# Fitting a nanobody to an Aha1-like domain

The target is an Actinomycetes protein containing an Activator of Hsp90 ATPase homologue 1/2-like C-terminal domain. Its binding site spans helices and neighbouring loops.

Target sequence: MNAAPNTTPDNTGSKKDAGWEVGVRETVDVPLPVVWQYLVSAGVPVWLGKGELRGVKGFTYSMADGVRGEVLAYTEGSKIRLSWRPDDWPHDTVLVISVKEVEAGTTIAIHHQELADRDERRMMLGHWKNVVGDLAKALS

Starting nanobody: QLQLVESGGGLVQAGGSMRLSCAASGTLTAVSMGWHRQAPGKQRELVAKIILDYKRYDDSVKGRFTISRDNTKNTVYLQMNSLKVEDTAVYYCAAWVYDGGWREYWGQGTQVTVSS

Computed backbone of the complex, before any changes:
């Protein structure tokens, strides 16, 4: 999965029974430990919102903009899987933010799953493209 | 908002040392801070940057310059040793802040002149 997130089979808008999803990614020339420290600290307002997020399974979060959920899995230096729901949505989704060491530095990936339909997918694709771009810009 | 004030520039002989300071004041806290420089007739270029505790340097200054930050004073420093004539430039402090969007703040610059 790359910066062109809608080209993989598991991200297509054609599967009605499998739930909709998007993925975006950016690579930065910064060591993974630094990128991870940023994502779980000063970066939280960029990708999740203003509020407290603790890296522990079961932590419930509630952001100032009304997004809320729970940390479903946490792997230090690797990824955070959480439920994600804006207060005006009738359903939960699953959000995964992760990092991976690559030859050119560190890749930040965001994968958003359990979207309701093509319109939600389109809106969230645009949102996450902007978010991952902002994260990369902060680390350049 | 954030205001950046550089100090410490001036005239120095080649081989000498100089320390630049950049004090940030205001209600925002920068995610990263750094130094850029612009020599006469050249493009502005990154000299050194500090992101949290991670320090990054341009190859031309590596081993000679050291960036550091005093978080209690919201101040960043550039220690410049073994100065060369080609280090002559206006040095700018820059800070990058996220507050609902990406914002970039620059100081007014301080002249560093290295004489042979």
């Amino acid at each position: 999965m790359n910066a062109a997130p809608n080209t993989t089979p598991d991200n297509t808008g054609s599967k009605k029974d499998a739930g909709w999803e998007v993925g975006v990614r950016e690579t930065v020339d910064v060591p993974l430990p630094v990128v991870w420290q940023y994502l779980v600290s000063a970066g939280v307002p960029v990708w999740l919102g203003k509020g407290e997020l603790r890296g522990v399974k079961g932590f419930t979060y509630s952001m100032a903009d009304g997004v809320r959920g729970e940390v479903l899995a946490y792997t230090e230096g690797s990824k955070i899987r959480l439920s994600w729901r804006p207060d005006d949505w009738p359903h939960d989704t699953v959000l995964v933010i992760s990092v991976k060491e690559v030859e050119a530095g560190t890749t930040i990936a965001i994968h958003h799953q359990e979207l309701a339909d093509r319109d939600e997918r389109r809106m969230m694709l645009g949102h996450w493209k902007n978010v991952v771009g902002d994260l990369a810009k902060a680390l350049s | 908002q954030l205001q950046l004030v550089e100090s410490g520039g001036g005239l120095v002989q080649a081989g000498g040392s100089m320390r630049l300071s950049c004090a940030a004041s205001g209600t925002l806290t920068a995610v990263s801070m750094g130094w850029h420089r612009q020599a006469p007739g050249k493009q502005r270029e990154l000299v050194a940057k500090i992101i949290l505790d991670y320090k990054r340097y341009d190859d031309s200054v590596k081993g000679r310059f050291t960036i550091s930050r005093d978080n209690t004073k919201n101040t960043v420093y550039l220690q410049m040793n073994s100065l060369k004539v080609e280090d002559t430039a206006v040095y700018y402090c820059a800070a990058w802040v996220y507050d609902g969007g990406w914002r970039e703040y620059w100081g007014q610059g301080t002249q560093v002149t290295v004489s042979s």

The site mixes nonpolar and aromatic target residues, including V34, Y38, P45, V46, A138 and L139, with polar ones such as D134 and S140. Numbering is sequential along each chain and follows no antibody scheme.

All structures and outcomes here are computed predictions, not measurements. Each variant changes the binder and is compared with the reference, the best design so far, which it replaces only if it ranks better.

## CDR1 and CDR2 contacts

What does V31Y do? The variant ranks far worse. Binder V31 rests against target Y38, and with tyrosine there is no reliable pose. The larger ring may crowd this spot.

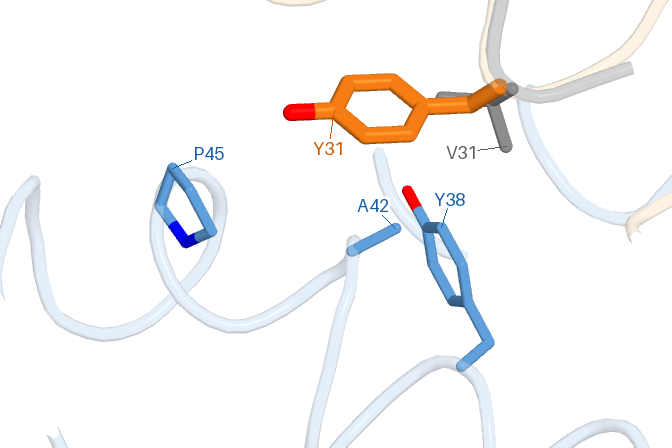
V31Y beside target Y38, A42 and P45, with the old side chain gray, the new one orange and target residues blue. Dashes in these pictures mark polar contacts in a single prediction; some don't hold up in repeat predictions, and the text doesn't count them.

How does Y54M fare? It is predicted to be strongly deleterious. Binder Y54 covers target V30, P31 and V34, whereas the variant cannot be placed with confidence. A flexible methionine probably covers this nonpolar patch less well than a flat ring.

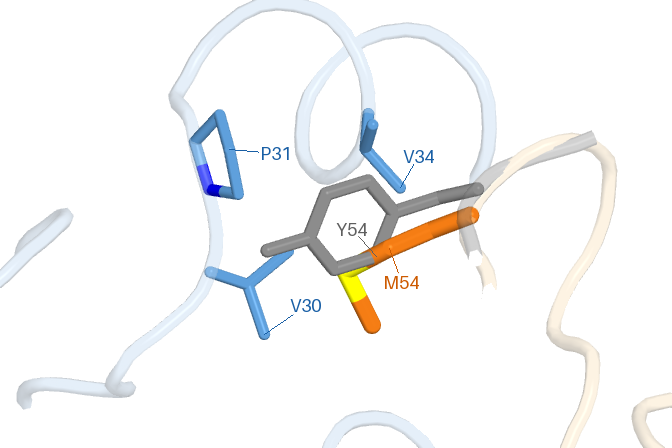
Y54M with target V30, P31 and V34.

What follows from K49H? It ranks worse. Binder K49 lies against target S140 and hydrogen-bonds to its backbone. Histidine leaves the pose uncertain, perhaps because it lacks lysine's reach.

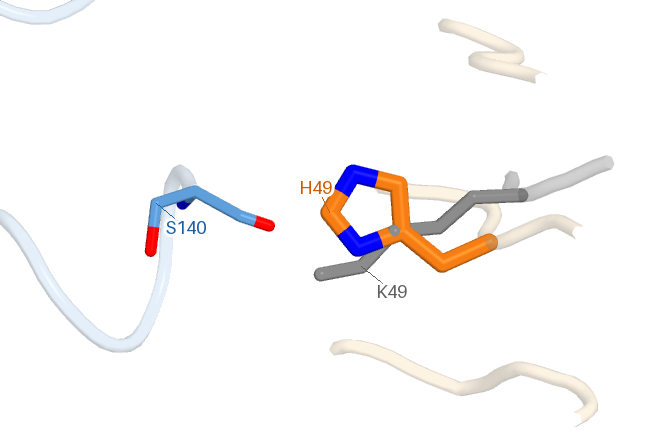
K49H next to target S140.

What about R56P? It is predicted to bind far worse. Binder R56 hydrogen-bonds to the backbone of target D29, and no dependable pose emerges with proline. Proline cannot donate that bond and may also distort CDR2.

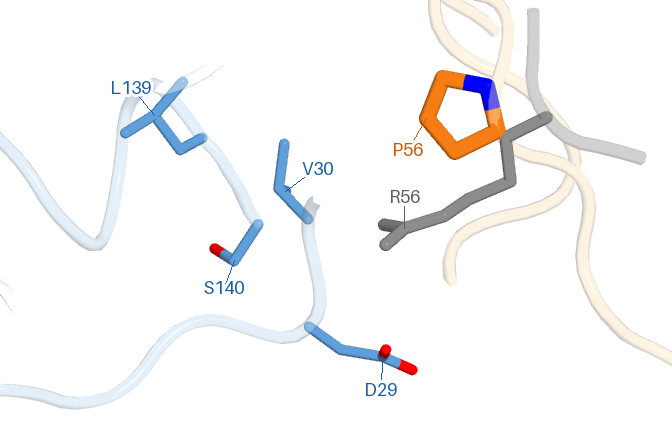
R56P with target D29, V30, L139 and S140.

How do V31Y and K49T fare together? The pair ranks far worse. It replaces residues that meet target Y38 and S140, and the binder's placement becomes unclear. V31Y was already strongly deleterious alone, so threonine's own effect is unknown.

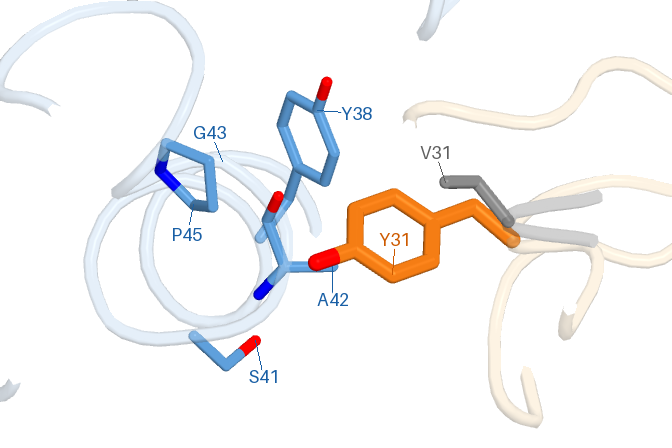
V31Y near target Y38, A42 and P45, with the variant laid onto the reference pose.

What happens with K49S and L52M? This variant ranks worse. In the reference, binder L52 touches target Q37 and Y38 while binder K49 bonds to target S140; the variant has no trustworthy pose. Serine's short reach or methionine's flexibility could be responsible.

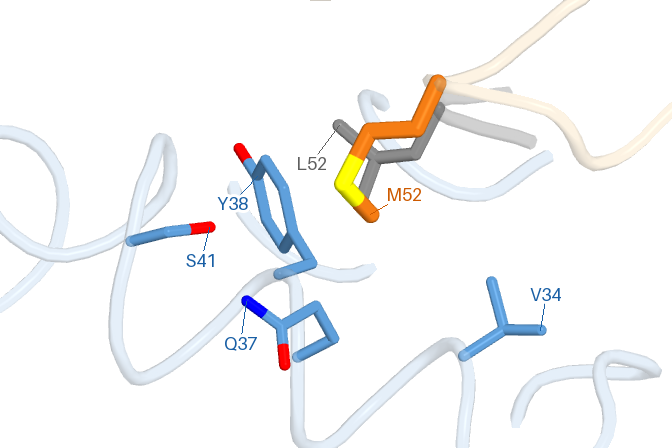
L52M beside target V34, Q37, Y38 and S41.

## The surfaces around target P45 and Y38

What does Y98W do? It is predicted to be beneficial and enters the reference. At this CDR3 position, both rings lie against target P45, V46 and D134. Since the partners stay the same, the broader indole probably covers them more fully.

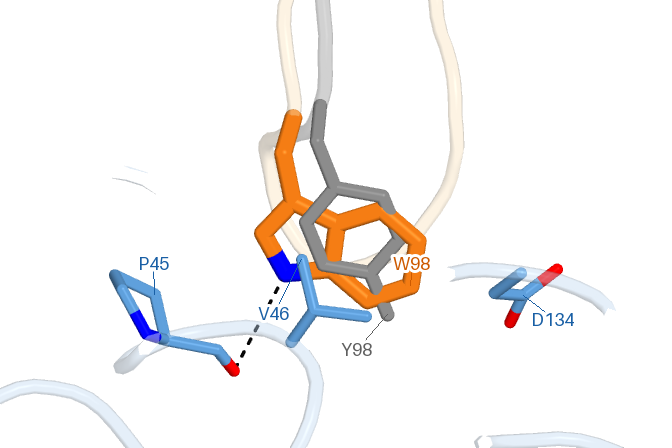
Y98W with target P45, V46 and D134.

How do L52F and K55G fare? The variant ranks far better, and both changes carry forward. Binder F52 keeps leucine's partners, target Q37 and Y38, while position 55 makes no lasting contact before or after. Elsewhere, binder V31 gains target A42, binder I51 gains target Y38, and binder K49 bonds to the backbone of target K137. The ring may fit better, or glycine may let the loop settle; this variant cannot separate the two.

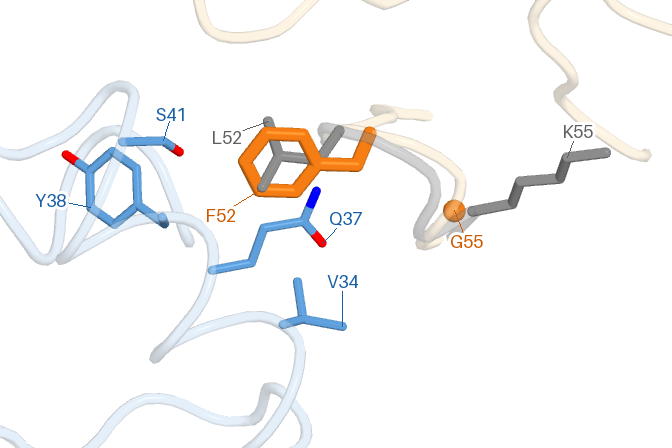
L52F and K55G with target V34, Q37, Y38 and S41.

What comes of I51V? It is predicted to bind worse. Binder I51 touches target Y38 and L139, but valine keeps only L139. Being one carbon smaller, it seems too short to span the gap.

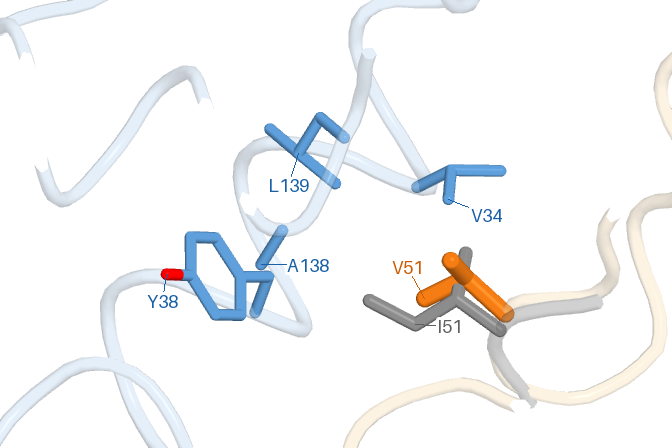
I51V among target V34, Y38, A138 and L139.

And W98L? It ranks far worse. Binder W98 covers target P45, V46 and D134, while leucine yields no reliable placement. This suggests that the patch prefers a broad aromatic face.

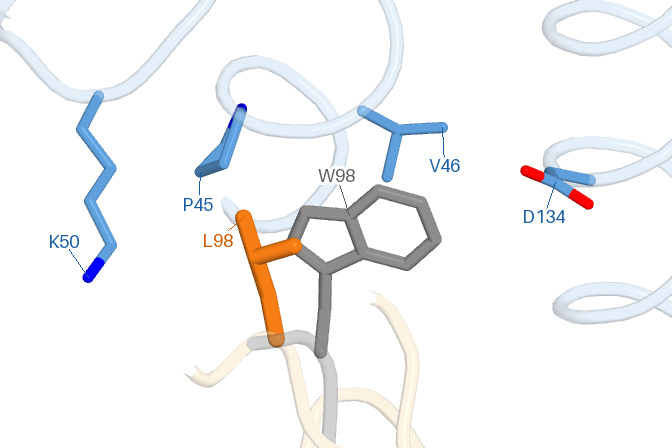
W98L with target P45, V46, K50 and D134.

What is the effect of S32V? It ranks better and becomes the reference. Binder S32 only grazes target A138, and valine lightly brushes both that residue and target Y38. Binder V31 and I51 lose target Y38, the latter gaining target V34, and binder R56 moves its backbone bond from target L139 to D29. A nonpolar side chain may suit these surroundings, but the mixed contacts do not clearly explain the gain.

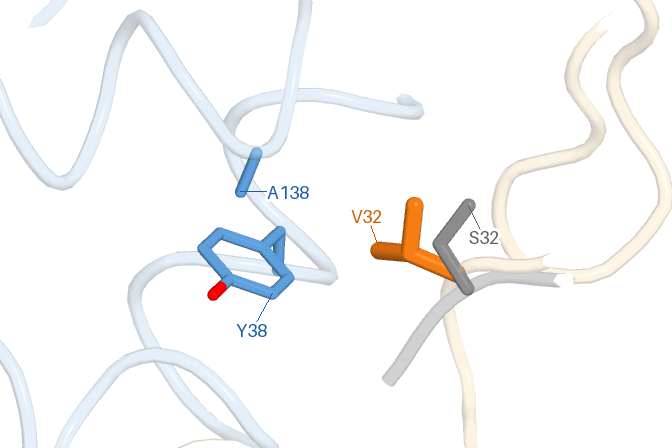
S32V near target Y38 and A138.

## CDR2 and CDR3 across the site

What happens with F52L and W98Y? Together these reversions are predicted to be strongly deleterious. Both positions keep their packing partners, though binder 98 trades a hydrogen bond to the backbone of target P45 for one to D134. Binder K49 loses its bond to target K137, binder I51 leaves target V34, and binder R56 switches back to target L139. The smaller side chains may seat the whole binder less snugly.

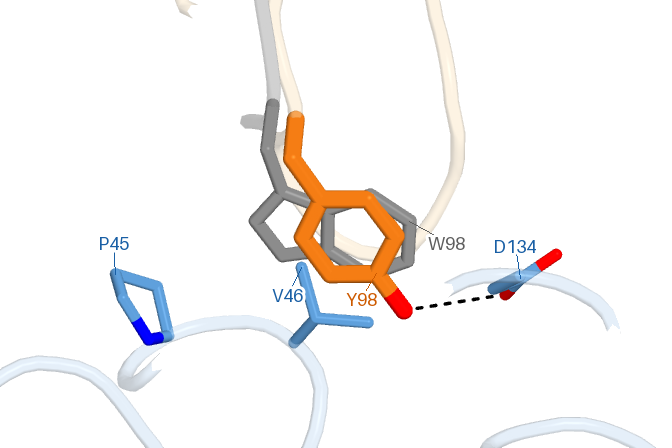
W98Y beside target P45, V46 and D134.

How do K49H and W98M fare? The variant ranks far worse. The pose shifts, and binder M98 has no lasting contact where tryptophan met target P45, V46 and D134. Binder H49 touches target Y38 and bonds to the backbone of A138, replacing lysine's bonds to target K137 and S140. Both changes may contribute.

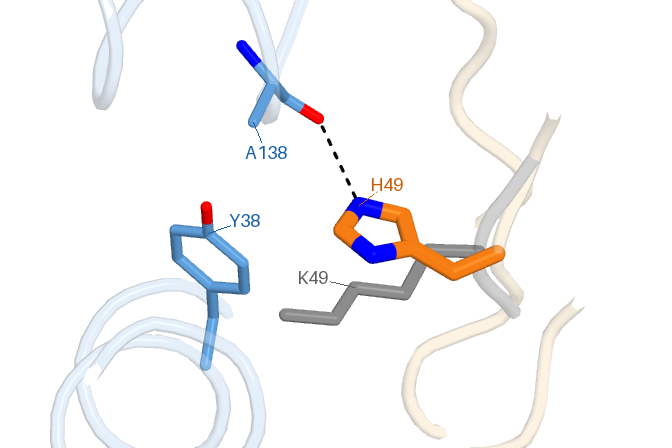
K49H with target Y38 and A138, the old binder laid onto the new pose.

What does W98Y do alone? It ranks worse. Tyrosine keeps target P45 and V46 but loses D134 and the backbone bond to P45, although binder I51 gains target V30. The penalty was larger when F52L accompanied this change, which suggests that binder F52 matters in its own right.

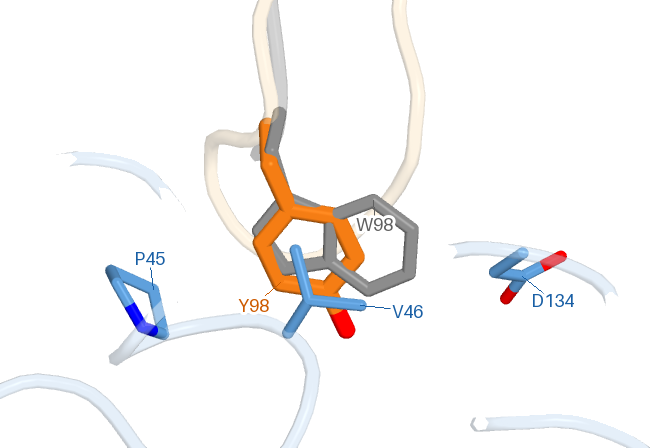
W98Y with target P45, V46 and D134.

What follows from I51Y with F52L? The pair is predicted to bind far worse. In the reference, binder I51 meets target V34 and L139, and binder F52 meets target Q37 and Y38; the variant's pose is uncertain. Tyrosine may be too bulky, but losing phenylalanine could also account for the result.

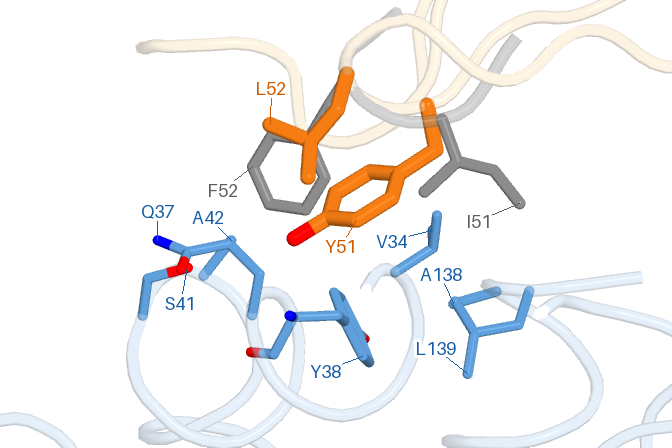
I51Y and F52L with target V34, Q37, Y38 and L139.

What about I51L with W96L? The variant ranks better, and both changes are kept. Binder L51 only skims target V34, Y38, A138 and L139, where isoleucine sat against V34 and L139. Binder L96 meets target A138, whereas tryptophan had no consistent partner. Binder V31 regains target Y38, and binder V32 settles against target A138. Binder K49 loses its bond to target K137, while binder R56 leaves target D29 and S140 to bond with L139. Closer packing around target A138 may explain the gain, but neither change is tested alone.

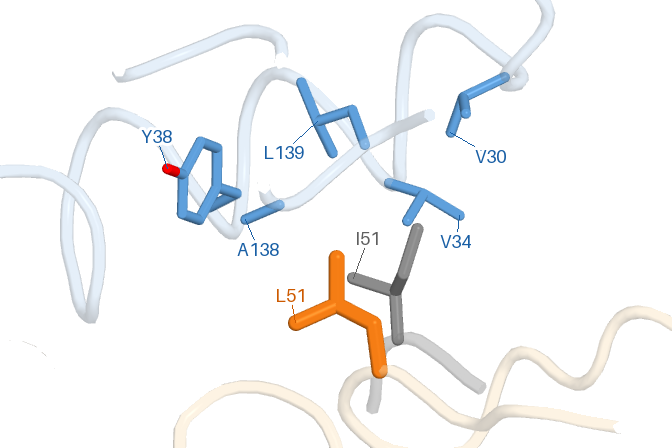
I51L among target V30, V34, Y38, A138 and L139.

## The whole interface

The best design carries S32V, I51L, L52F, K55G, W96L and Y98W. It ranks far better than the start, and its interface is predicted with confidence.

Final nanobody: QLQLVESGGGLVQAGGSMRLSCAASGTLTAVVMGWHRQAPGKQRELVAKILFDYGRYDDSVKGRFTISRDNTKNTVYLQMNSLKVEDTAVYYCAALVWDGGWREYWGQGTQVTVSS

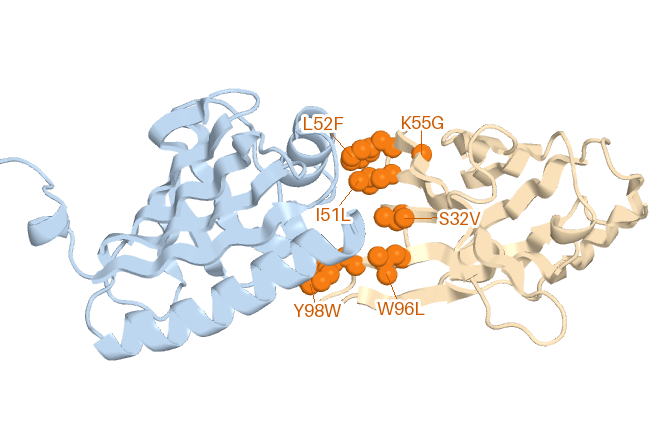
The final complex, with the target pale blue, the binder pale orange and side chains that differ from the start as orange spheres.

The predictions favor a binder built around aromatic side chains: F52 against target Q37, Y38 and A42, Y54 over target V30, P31 and V34, and W98 on target P45, V46 and D134. Binder W102, never varied, also covers target V46, D134, K137 and A138.

Between these rings, they favor aliphatic binder residues: V31 by target Y38, V32 and L96 by target A138, and leucine or isoleucine at 51. Long hydrogen-bond donors, binder K49 and R56, reach the target backbone at S140 and L139. Support for binder L51, G55 and L96 comes only from paired changes.

The predictions argue against tyrosine at binder position 31, histidine at 49, valine at 51 and proline at 56, and against replacing the rings at 52, 54 and 98 with smaller or more flexible side chains.